The binder covers a mostly helical surface of a MYND-type domain-containing protein. The target's C-terminal helix presents hydrophobic side chains among charged ones, and residues near its N-terminus form an adjoining edge. The minibinder has 74 residues and meets this surface mainly with its second and third helices. All structures here are computed, so every effect on binding is a prediction rather than a measurement.

Target sequence: MSLSSRPDTMLFTLIEQFEELYMCGGPSCLRRAEELEKPLRKCQRCRLLRYCSTDCQLEGWNWQQSPHKITCKMIPRFTAILGNVNETHGHIDNVSERIYRAVEDAGVSWHDGDLVATALSKLIFLREAIERT

Starting binder: MTKEEEEEFEKAKEELYEILEEKSGDLKKDIKNAQKLFDDLMKVASKAAAKFGTGFKVKLMKVAFEYFIERFAK

Computed backbone of the complex, before any changes:
Amino acid sequence: MSLSSRPDTMLFTLIEQFEELYMCGGPSCLRRAEELEKPLRKCQRCRLLRYCSTDCQLEGWNWQQSPHKITCKMIPRFTAILGNVNETHGHIDNVSERIYRAVEDAGVSWHDGDLVATALSKLIFLREAIERT
Amino acid sequence: MTKEEEEEFEKAKEELYEILEEKSGDLKKDIKNAQKLFDDLMKVASKAAAKFGTGFKVKLMKVAFEYFIERFAK
């Protein structure tokens, strides 16, 4: 089986990076909590994306280029897997392999994982592009 | 990867680098330019991955993002 057919576990790194950014998921906003004078509120469905306002949440939900409404329901399955893997206290010599096995054992779609990874990557890329240029 | 995959991967990688070199200098003032750049990169990666599946696309985008950070981060 070629390496290109094996799913990439980068999604879980992206989830952790996204959490660390602590930024509004509105595609016209993307401001971090430290840049704002008000707290960010988590989406109640996915519990990963955060927003500074209802307007930003609605914009993200219907964002033509990468609408959150498509990926929102998928995210909790992956964050639960990540949480369970991180709470295992045995020898963790290959975290990526443990995550791969956990996804396979749970029967979660890697296609859904690709959609979530694409959405998170775009938001992270957009924030990094603005901040670093 | 097979030799065919490696050849296509390298070809696509060079296209992604060319797009990044051409367009990354225009990002600092407008989120919409960054969105367009991402979409242009994704279009190249998706076209190249048509025969090889989603993992091929993900690896290409990963390489493109790493190149962007290396070349244009401060």
């Amino acid at each position: 089986m070629s390496l290109s057919s094996r799913p990439d576990t980068m999604l879980f790194t992206l989830i952790e990076q996204f959490e660390e950014l602590y930024m509004c998921g509105g595609p016209s906003c993307l401001r971090r909590a430290e840049e704002l004078e008000k707290p960010l509120r988590k989406c109640q469905r996915c519990r990963l994306l955060r927003y500074c306002s209802t307007d930003c949440q609605l914009e993200g939900w219907n964002w033509q280029q990468s609408p959150h409404k498509i990926t929102c329901k998928m995210i909790p399955r992956f964050t639960a897997i990540l949480g369970n893997v991180n709470e295992t206290h045995g020898h963790i010599d290959n975290v990526s392999e443990r995550i791969y096995r956990a996804v396979e054992d749970a029967g979660v779609s890697w296609h859904d994982g690709d959609l979530v990874a694409t959405a998170l990557s775009k938001l992270i890329f957009l924030r990094e592009a603005i901040e670093r240029t | 990867m097979t030799k065919e995959e490696e050849e296509e991967f390298e070809k696509a990688k060079e296209e992604l680098y060319e797009i990044l070199e051409e367009k990354s200098g225009d990002l600092k003032k407008d989120i919409k330019n960054a969105q367009k750049l991402f979409d242009d990169l994704m279009k190249v990666a998706s076209k190249a991955a048509a025969k090889f599946g989603t993992g091929f696309k993900v690896k290409l985008m990963k390489v493109a993002f790493e190149y962007f950070i290396e070349r244009f981060a401060k």

Substitutions are always in the binder. Each variant is made from, and compared with, the best design so far, called the reference.

## Variant 1: T54K

With T54K in helix 3, predicted binding is weaker. The threonine lies against target D114, which also forms a salt bridge with binder K57. A second lysine might seem to suit that acid, but the variant cannot be placed reliably on the target, so the cause of the loss is unclear.

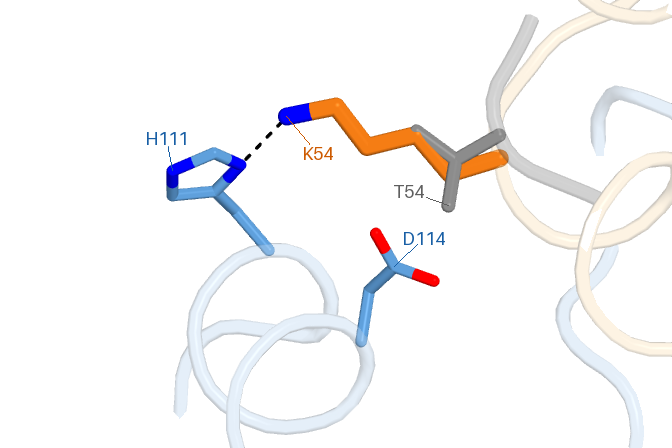
T54K beside target H111 and D114, with the old side chain in gray, the new one in orange and target residues in blue. Here and below, any dashes link polar atoms that lie close in one sampled model; the description keeps to bonds found in a majority of the models.

## Variant 2: L27Y

The loop substitution L27Y scores below the reference. Leucine rests on T133, the target's last residue. Tyrosine is larger and carries a polar hydroxyl, which may fit this spot less well, although there is no dependable model of the complex to confirm it.

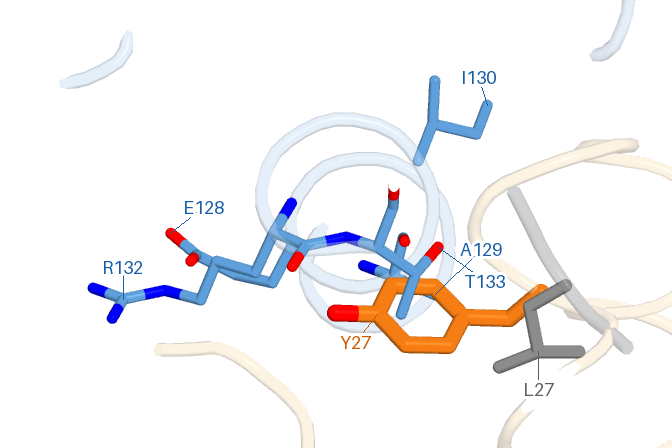
L27Y, overlaid on the earlier design's pose, near target A129, I130, R132 and T133.

## Variant 3: D39G/F52Y

D39G/F52Y is a poorer predicted binder. In the reference, D39 in helix 2 pairs with target K122, while the loop residue F52 only grazes target S4. Glycine removes the charge and tends to destabilize helices, making it a plausible cause, but the variant's placement is uncertain and neither substitution is tested alone.

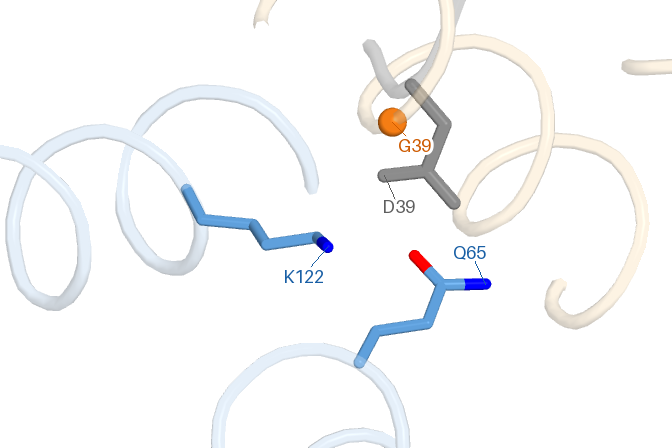
D39G with target Q65 and K122.

## Variant 4: L27V/F68Y

L27V/F68Y is predicted to be damaging. Valine shortens the loop side chain that meets target T133. In helix 3, tyrosine adds a hydroxyl to a ring that sits against target F125 and A129, neither of whose side chains can hydrogen bond. Either change could matter, and the modelling gives no trustworthy arrangement to inspect.

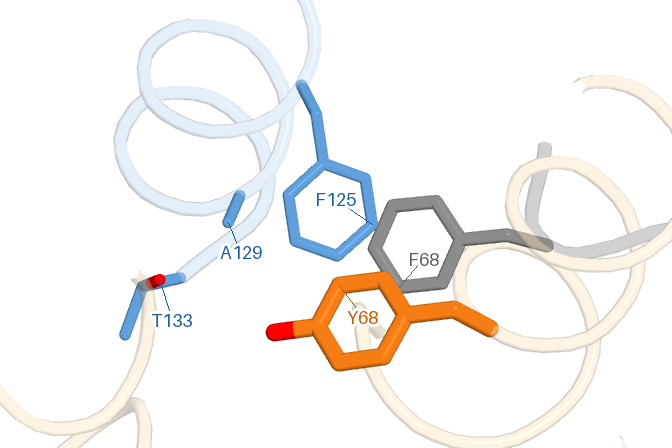
F68Y with target F125, A129 and T133.

## Variant 5: E5D/A34S

Predicted binding is weaker for E5D/A34S. Binder E5 in helix 1 hydrogen bonds to target S4, and A34 in helix 2 lightly touches target F125, L126 and A129. Aspartate has less reach, and serine brings polarity to a hydrophobic patch. Both explanations are tentative, since the new contacts cannot be established.

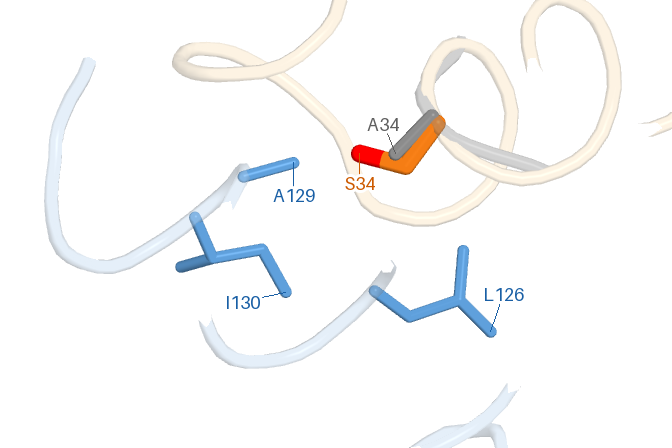
A34S, overlaid on the earlier design's pose, with target L126, A129 and I130.

## Variant 6: V58A

V58A in helix 3 scores above the starting design and becomes the reference. Valine presses against target D8 and M10, whereas alanine keeps only a faint contact with M10. Reduced contact does not itself explain a gain. Alanine favors helices more than the beta-branched valine does, which may contribute.

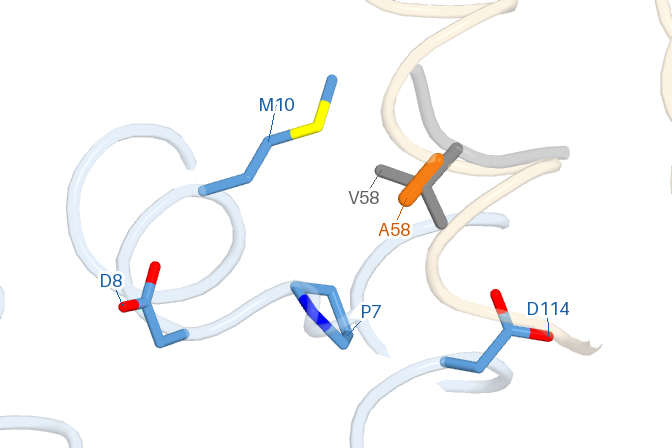
V58A among target P7, D8, M10 and D114.

## Variant 7: L37I

L37I in helix 2 gives a much poorer predicted binder. Leucine lies against the ring of target F125, and with isoleucine the model finds no reliable binding arrangement. The two side chains have the same size and similar hydrophobicity, so shape is the likely issue: branching next to the backbone may disturb the helix or its fit against F125.

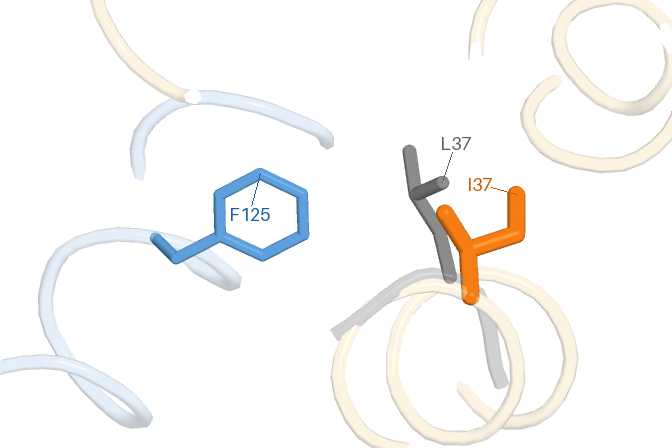
L37I beside target F125.

## Variant 8: A58W/F72E

With A58W/F72E, predicted binding is much stronger, and both substitutions are carried forward. Where alanine hardly reaches target M10, tryptophan spans target D8, M10, A117, T118 and S121 and hydrogen bonds to D114. Its broad ring, with a polar NH, suits a site that combines nonpolar surface with an acid.

In the binder's terminal loop, E72 sits more closely against target R132 than phenylalanine does. Binder T54 loses its contact with target D114, as does binder A73 with target R132. The contacts point toward tryptophan as the main contributor, but this pair does not isolate it.

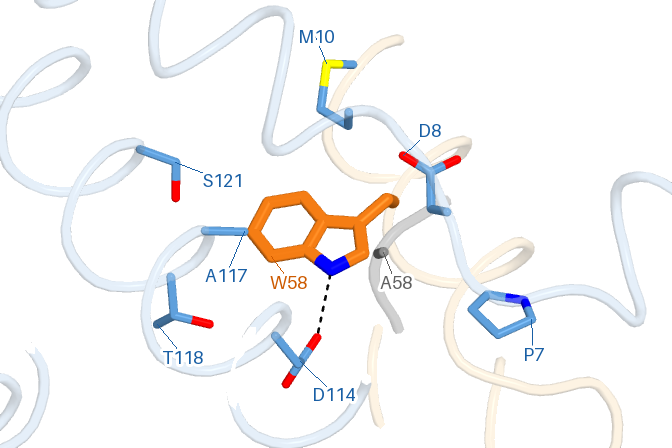
A58W with target D8, M10, D114, A117, T118 and S121.

## Variant 9: E6V/F38L

E6V/F38L scores far below the reference. Position 6 in helix 1 has no lasting target contact in either form. In helix 2, F38 covers target S121, K122 and F125, and leucine exchanges S121 for L126.

Binder I31, Q35 and M42 gain contacts, but the salt bridge from D39 to target K122 disappears, along with the contacts of K62 with target M10 and F68 with target E128. This suggests an unfavorable shift of the interface, though valine could also unsettle helix 1.

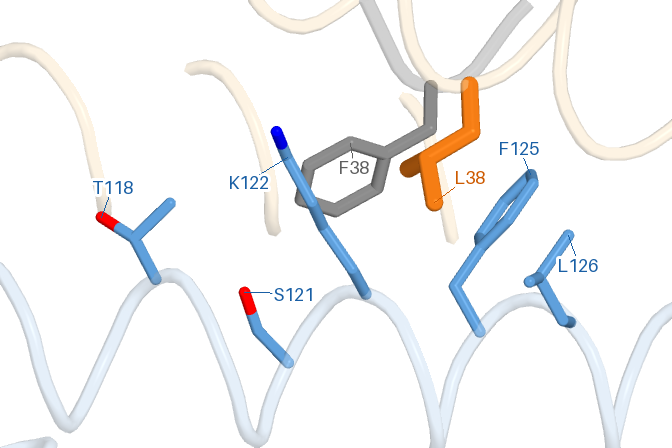
F38L with target S121, K122, F125 and L126.

## Variant 10: I69Y/E72F

I69Y/E72F is predicted to be advantageous and becomes the reference. Tyrosine in helix 3 keeps isoleucine's contact with target E128, while the restored F72 only brushes target R132 and T133. Binder F68 trades target E128 for T133, and binder A73 regains target R132. The binder's C-terminal end may be better seated, and E72 is evidently not needed in this setting.

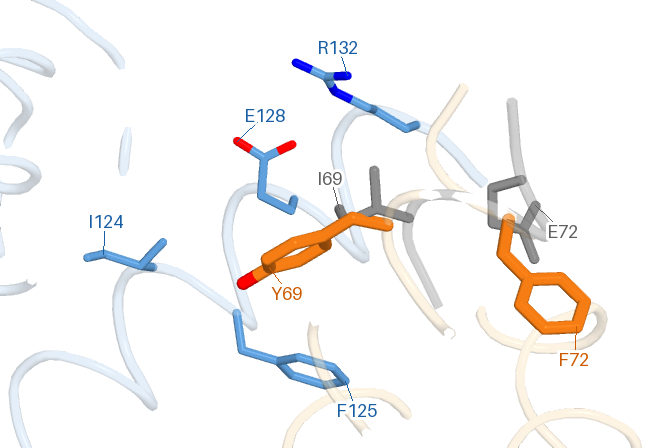
I69Y/E72F with target I124, F125, E128 and R132.

## Variant 11: W58S

W58S makes a poorer predicted binder. Serine retains the contact with target D8 but gives up A117, T118, S121 and the hydrogen bond to D114. New contacts from binder F38 to target T118 and from binder T54 to target D114 do not compensate. This single substitution directly supports the value of tryptophan, probably through its reach to the target helix.

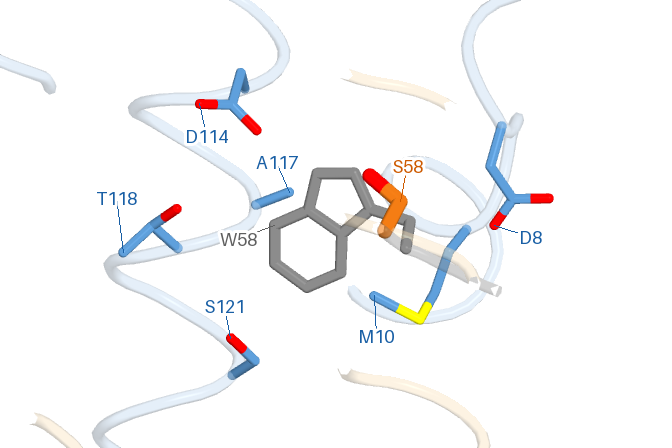
W58S with target D8, D114, A117, T118 and S121.

## Variant 12: S24Q/K28H/W58L

For S24Q/K28H/W58L, predicted binding is much weaker. Both loop substitutions lose a marginal contact with target T133. Leucine at 58 meets target P7, M10 and A117, but misses T118 and S121, and its side chain cannot hydrogen bond to D114. Binder F65 also moves from target S121 toward I124 and E128. Losing tryptophan probably accounts for part of the drop, with the loop's share unknown.

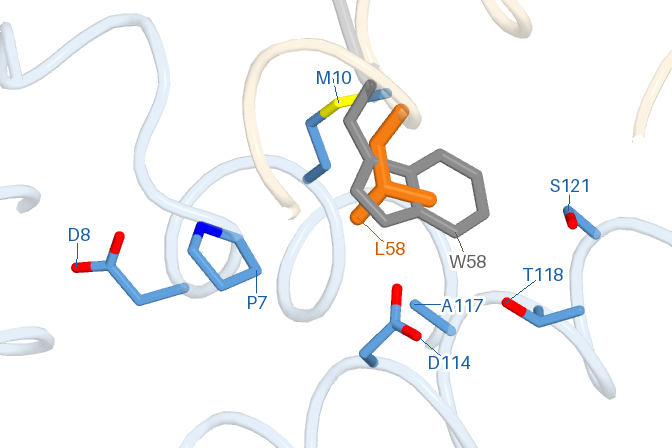
W58L with target P7, M10, D114, A117, T118 and S121.

## Variant 13: G55L/F65W

The helix 3 pair G55L/F65W scores below the reference. Glycine scarcely meets the target, whereas L55 lies against target L3 and S4 and makes a backbone hydrogen bond with S4. At 65, tryptophan keeps target F125 but exchanges M10 and S121 for E128. Binder F52 gains a hydrogen bond to target S4 as E5 loses one, and binder Y69 leaves target E128. The added bulk may displace more useful contacts than it creates.

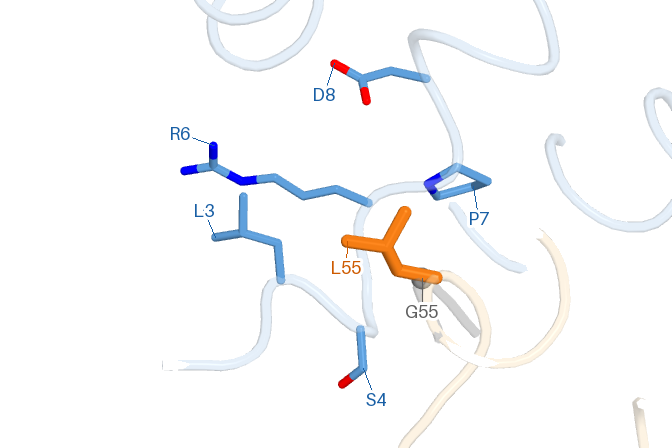
G55L near target L3, S4, R6 and D8.

## Variant 14: L27A/K28N/F38Q

L27A/K28N/F38Q is predicted to be very damaging. In the loop, alanine loosens the contact with target A129, while asparagine settles closer to target T133. Glutamine at 38 keeps target K122 and F125 but loses S121, and binder Q35, F68 and Y69 also shed contacts. A polar amide against target F125 may be costly, but its effect cannot be separated from the loop changes.

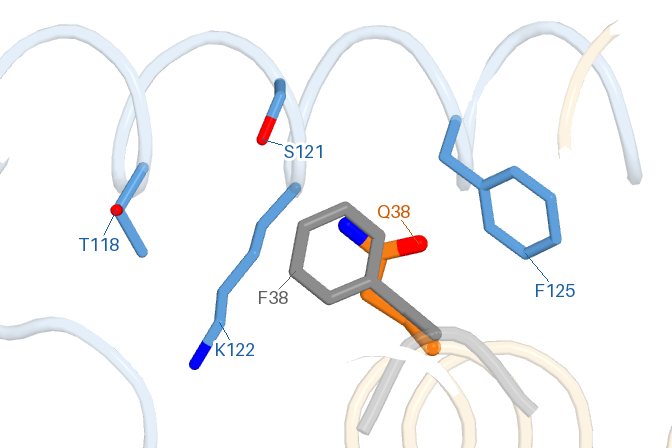
F38Q with target T118, S121, K122 and F125.

## Variant 15: F38A/G55N/A73P

F38A/G55N/A73P is a better predicted binder and becomes the reference. Alanine at 38 still contacts target K122 and F125, though not S121. N55 rests on target S4, which glycine only skims, while P73 gives up a backbone hydrogen bond and most of the contact with target R132.

Elsewhere, binder L27 gains a backbone hydrogen bond to target T133, I31 reaches target S28, and K32 forms a salt bridge with target E59. Binder E5 and Q35 lose contacts. A smaller residue at 38 may let helix 2 settle differently, but no single substitution can be credited.

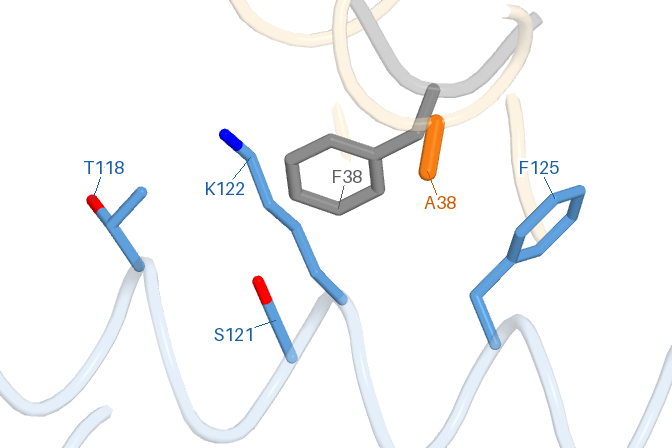
F38A with target T118, S121, K122 and F125.

## Variant 16: L41I/K59Y

L41I/K59Y is predicted to be tolerated, with no clear gain, so the reference stays. Position 41 in helix 2 only grazes target F125 with either side chain. In helix 3, tyrosine just reaches target L3, where lysine has no steady partner, and the first residues of the two chains form a backbone hydrogen bond. These peripheral additions appear to matter little.

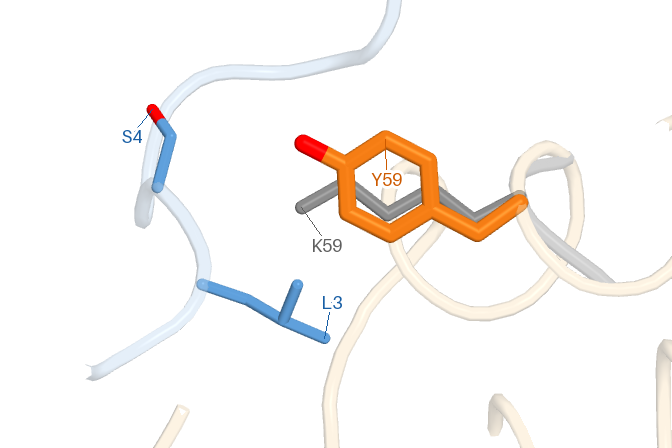
K59Y near target L3 and S4.

## Variant 17: K32E

K32E in helix 2 scores about level with the reference and is not kept. Reversing the charge removes the salt bridge to target E59, and glutamate finds no stable replacement. The bridge therefore seems to contribute little, as is common for charge pairs exposed to water.

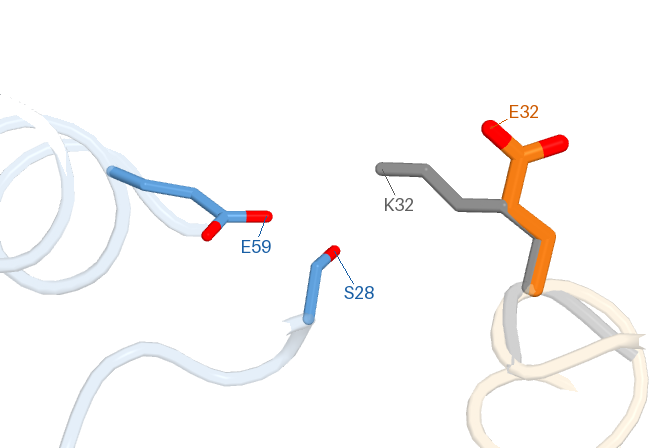
K32E with target S28 and E59.

## Variant 18: A38I/K59Y

Predicted binding is essentially unchanged by A38I/K59Y, and the reference stands. Isoleucine contacts target K122 and F125, as alanine does. Y59 lies against target M1 and L3, and binder K57 gains a hydrogen bond to target T118. Meanwhile, binder L27 loses target A129 and T133, and K28 loses target I130, so gains and losses may cancel.

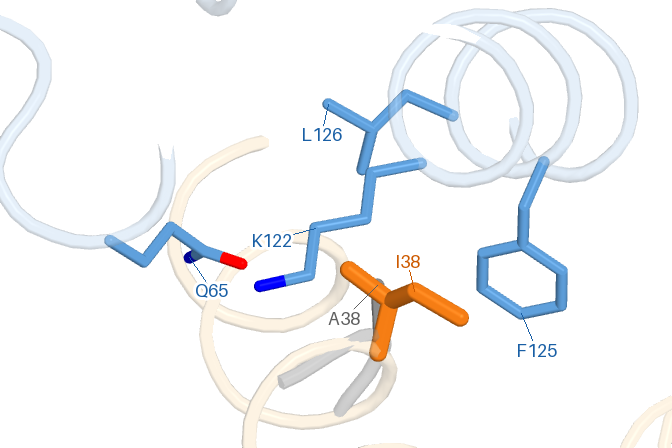
A38I with target Q65, K122, F125 and L126.

## The resulting design

Variant 15 is the best overall, with much stronger predicted binding than the start and a confidently modelled interface. It differs from the starting binder by F38A/G55N/V58W/I69Y/A73P.

Final binder: MTKEEEEEFEKAKEELYEILEEKSGDLKKDIKNAQKLADDLMKVASKAAAKFGTNFKWKLMKVAFEYFYERFPK

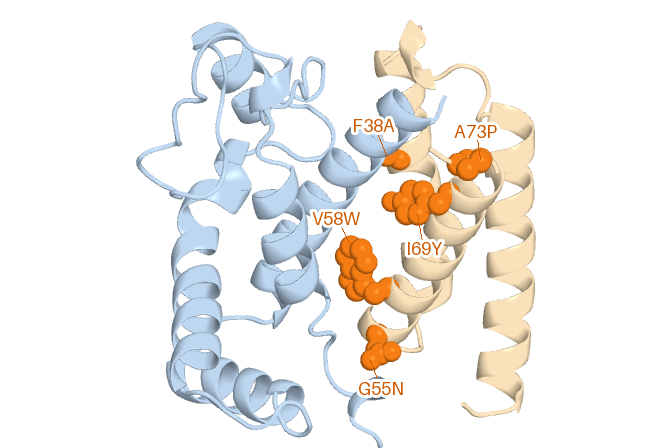
The final complex, with the target in pale blue, the binder in pale orange and side chains that differ from the start as orange spheres.

## What the predictions favor

The clearest preference is for tryptophan at binder position 58, where it links target D8 and M10 to the helix around A117, T118 and S121 and hydrogen bonds to D114. Further along that helix, the predictions favor a nonpolar cover for target F125, provided by binder L37, A38, F65 and F68. Position 38 need not be aromatic: alanine and isoleucine are accommodated, while leucine and glutamine appear in much poorer variants, although each is tested alongside other substitutions.

Around this core, the best model keeps salt bridges from binder D39 to target K122 and from binder K57 to target D114. Binder Q35 hydrogen bonds to target loops, and binder L27, K28, Y69 and F72 hold the end of the target's last helix. Most of these roles rest on modelled contacts alone.

The predictions argue most directly against isoleucine at binder position 37, serine at 58, lysine at 54 and tyrosine at 27. They show little benefit from pairing a charge with target E59 or from adding bulk toward target L3.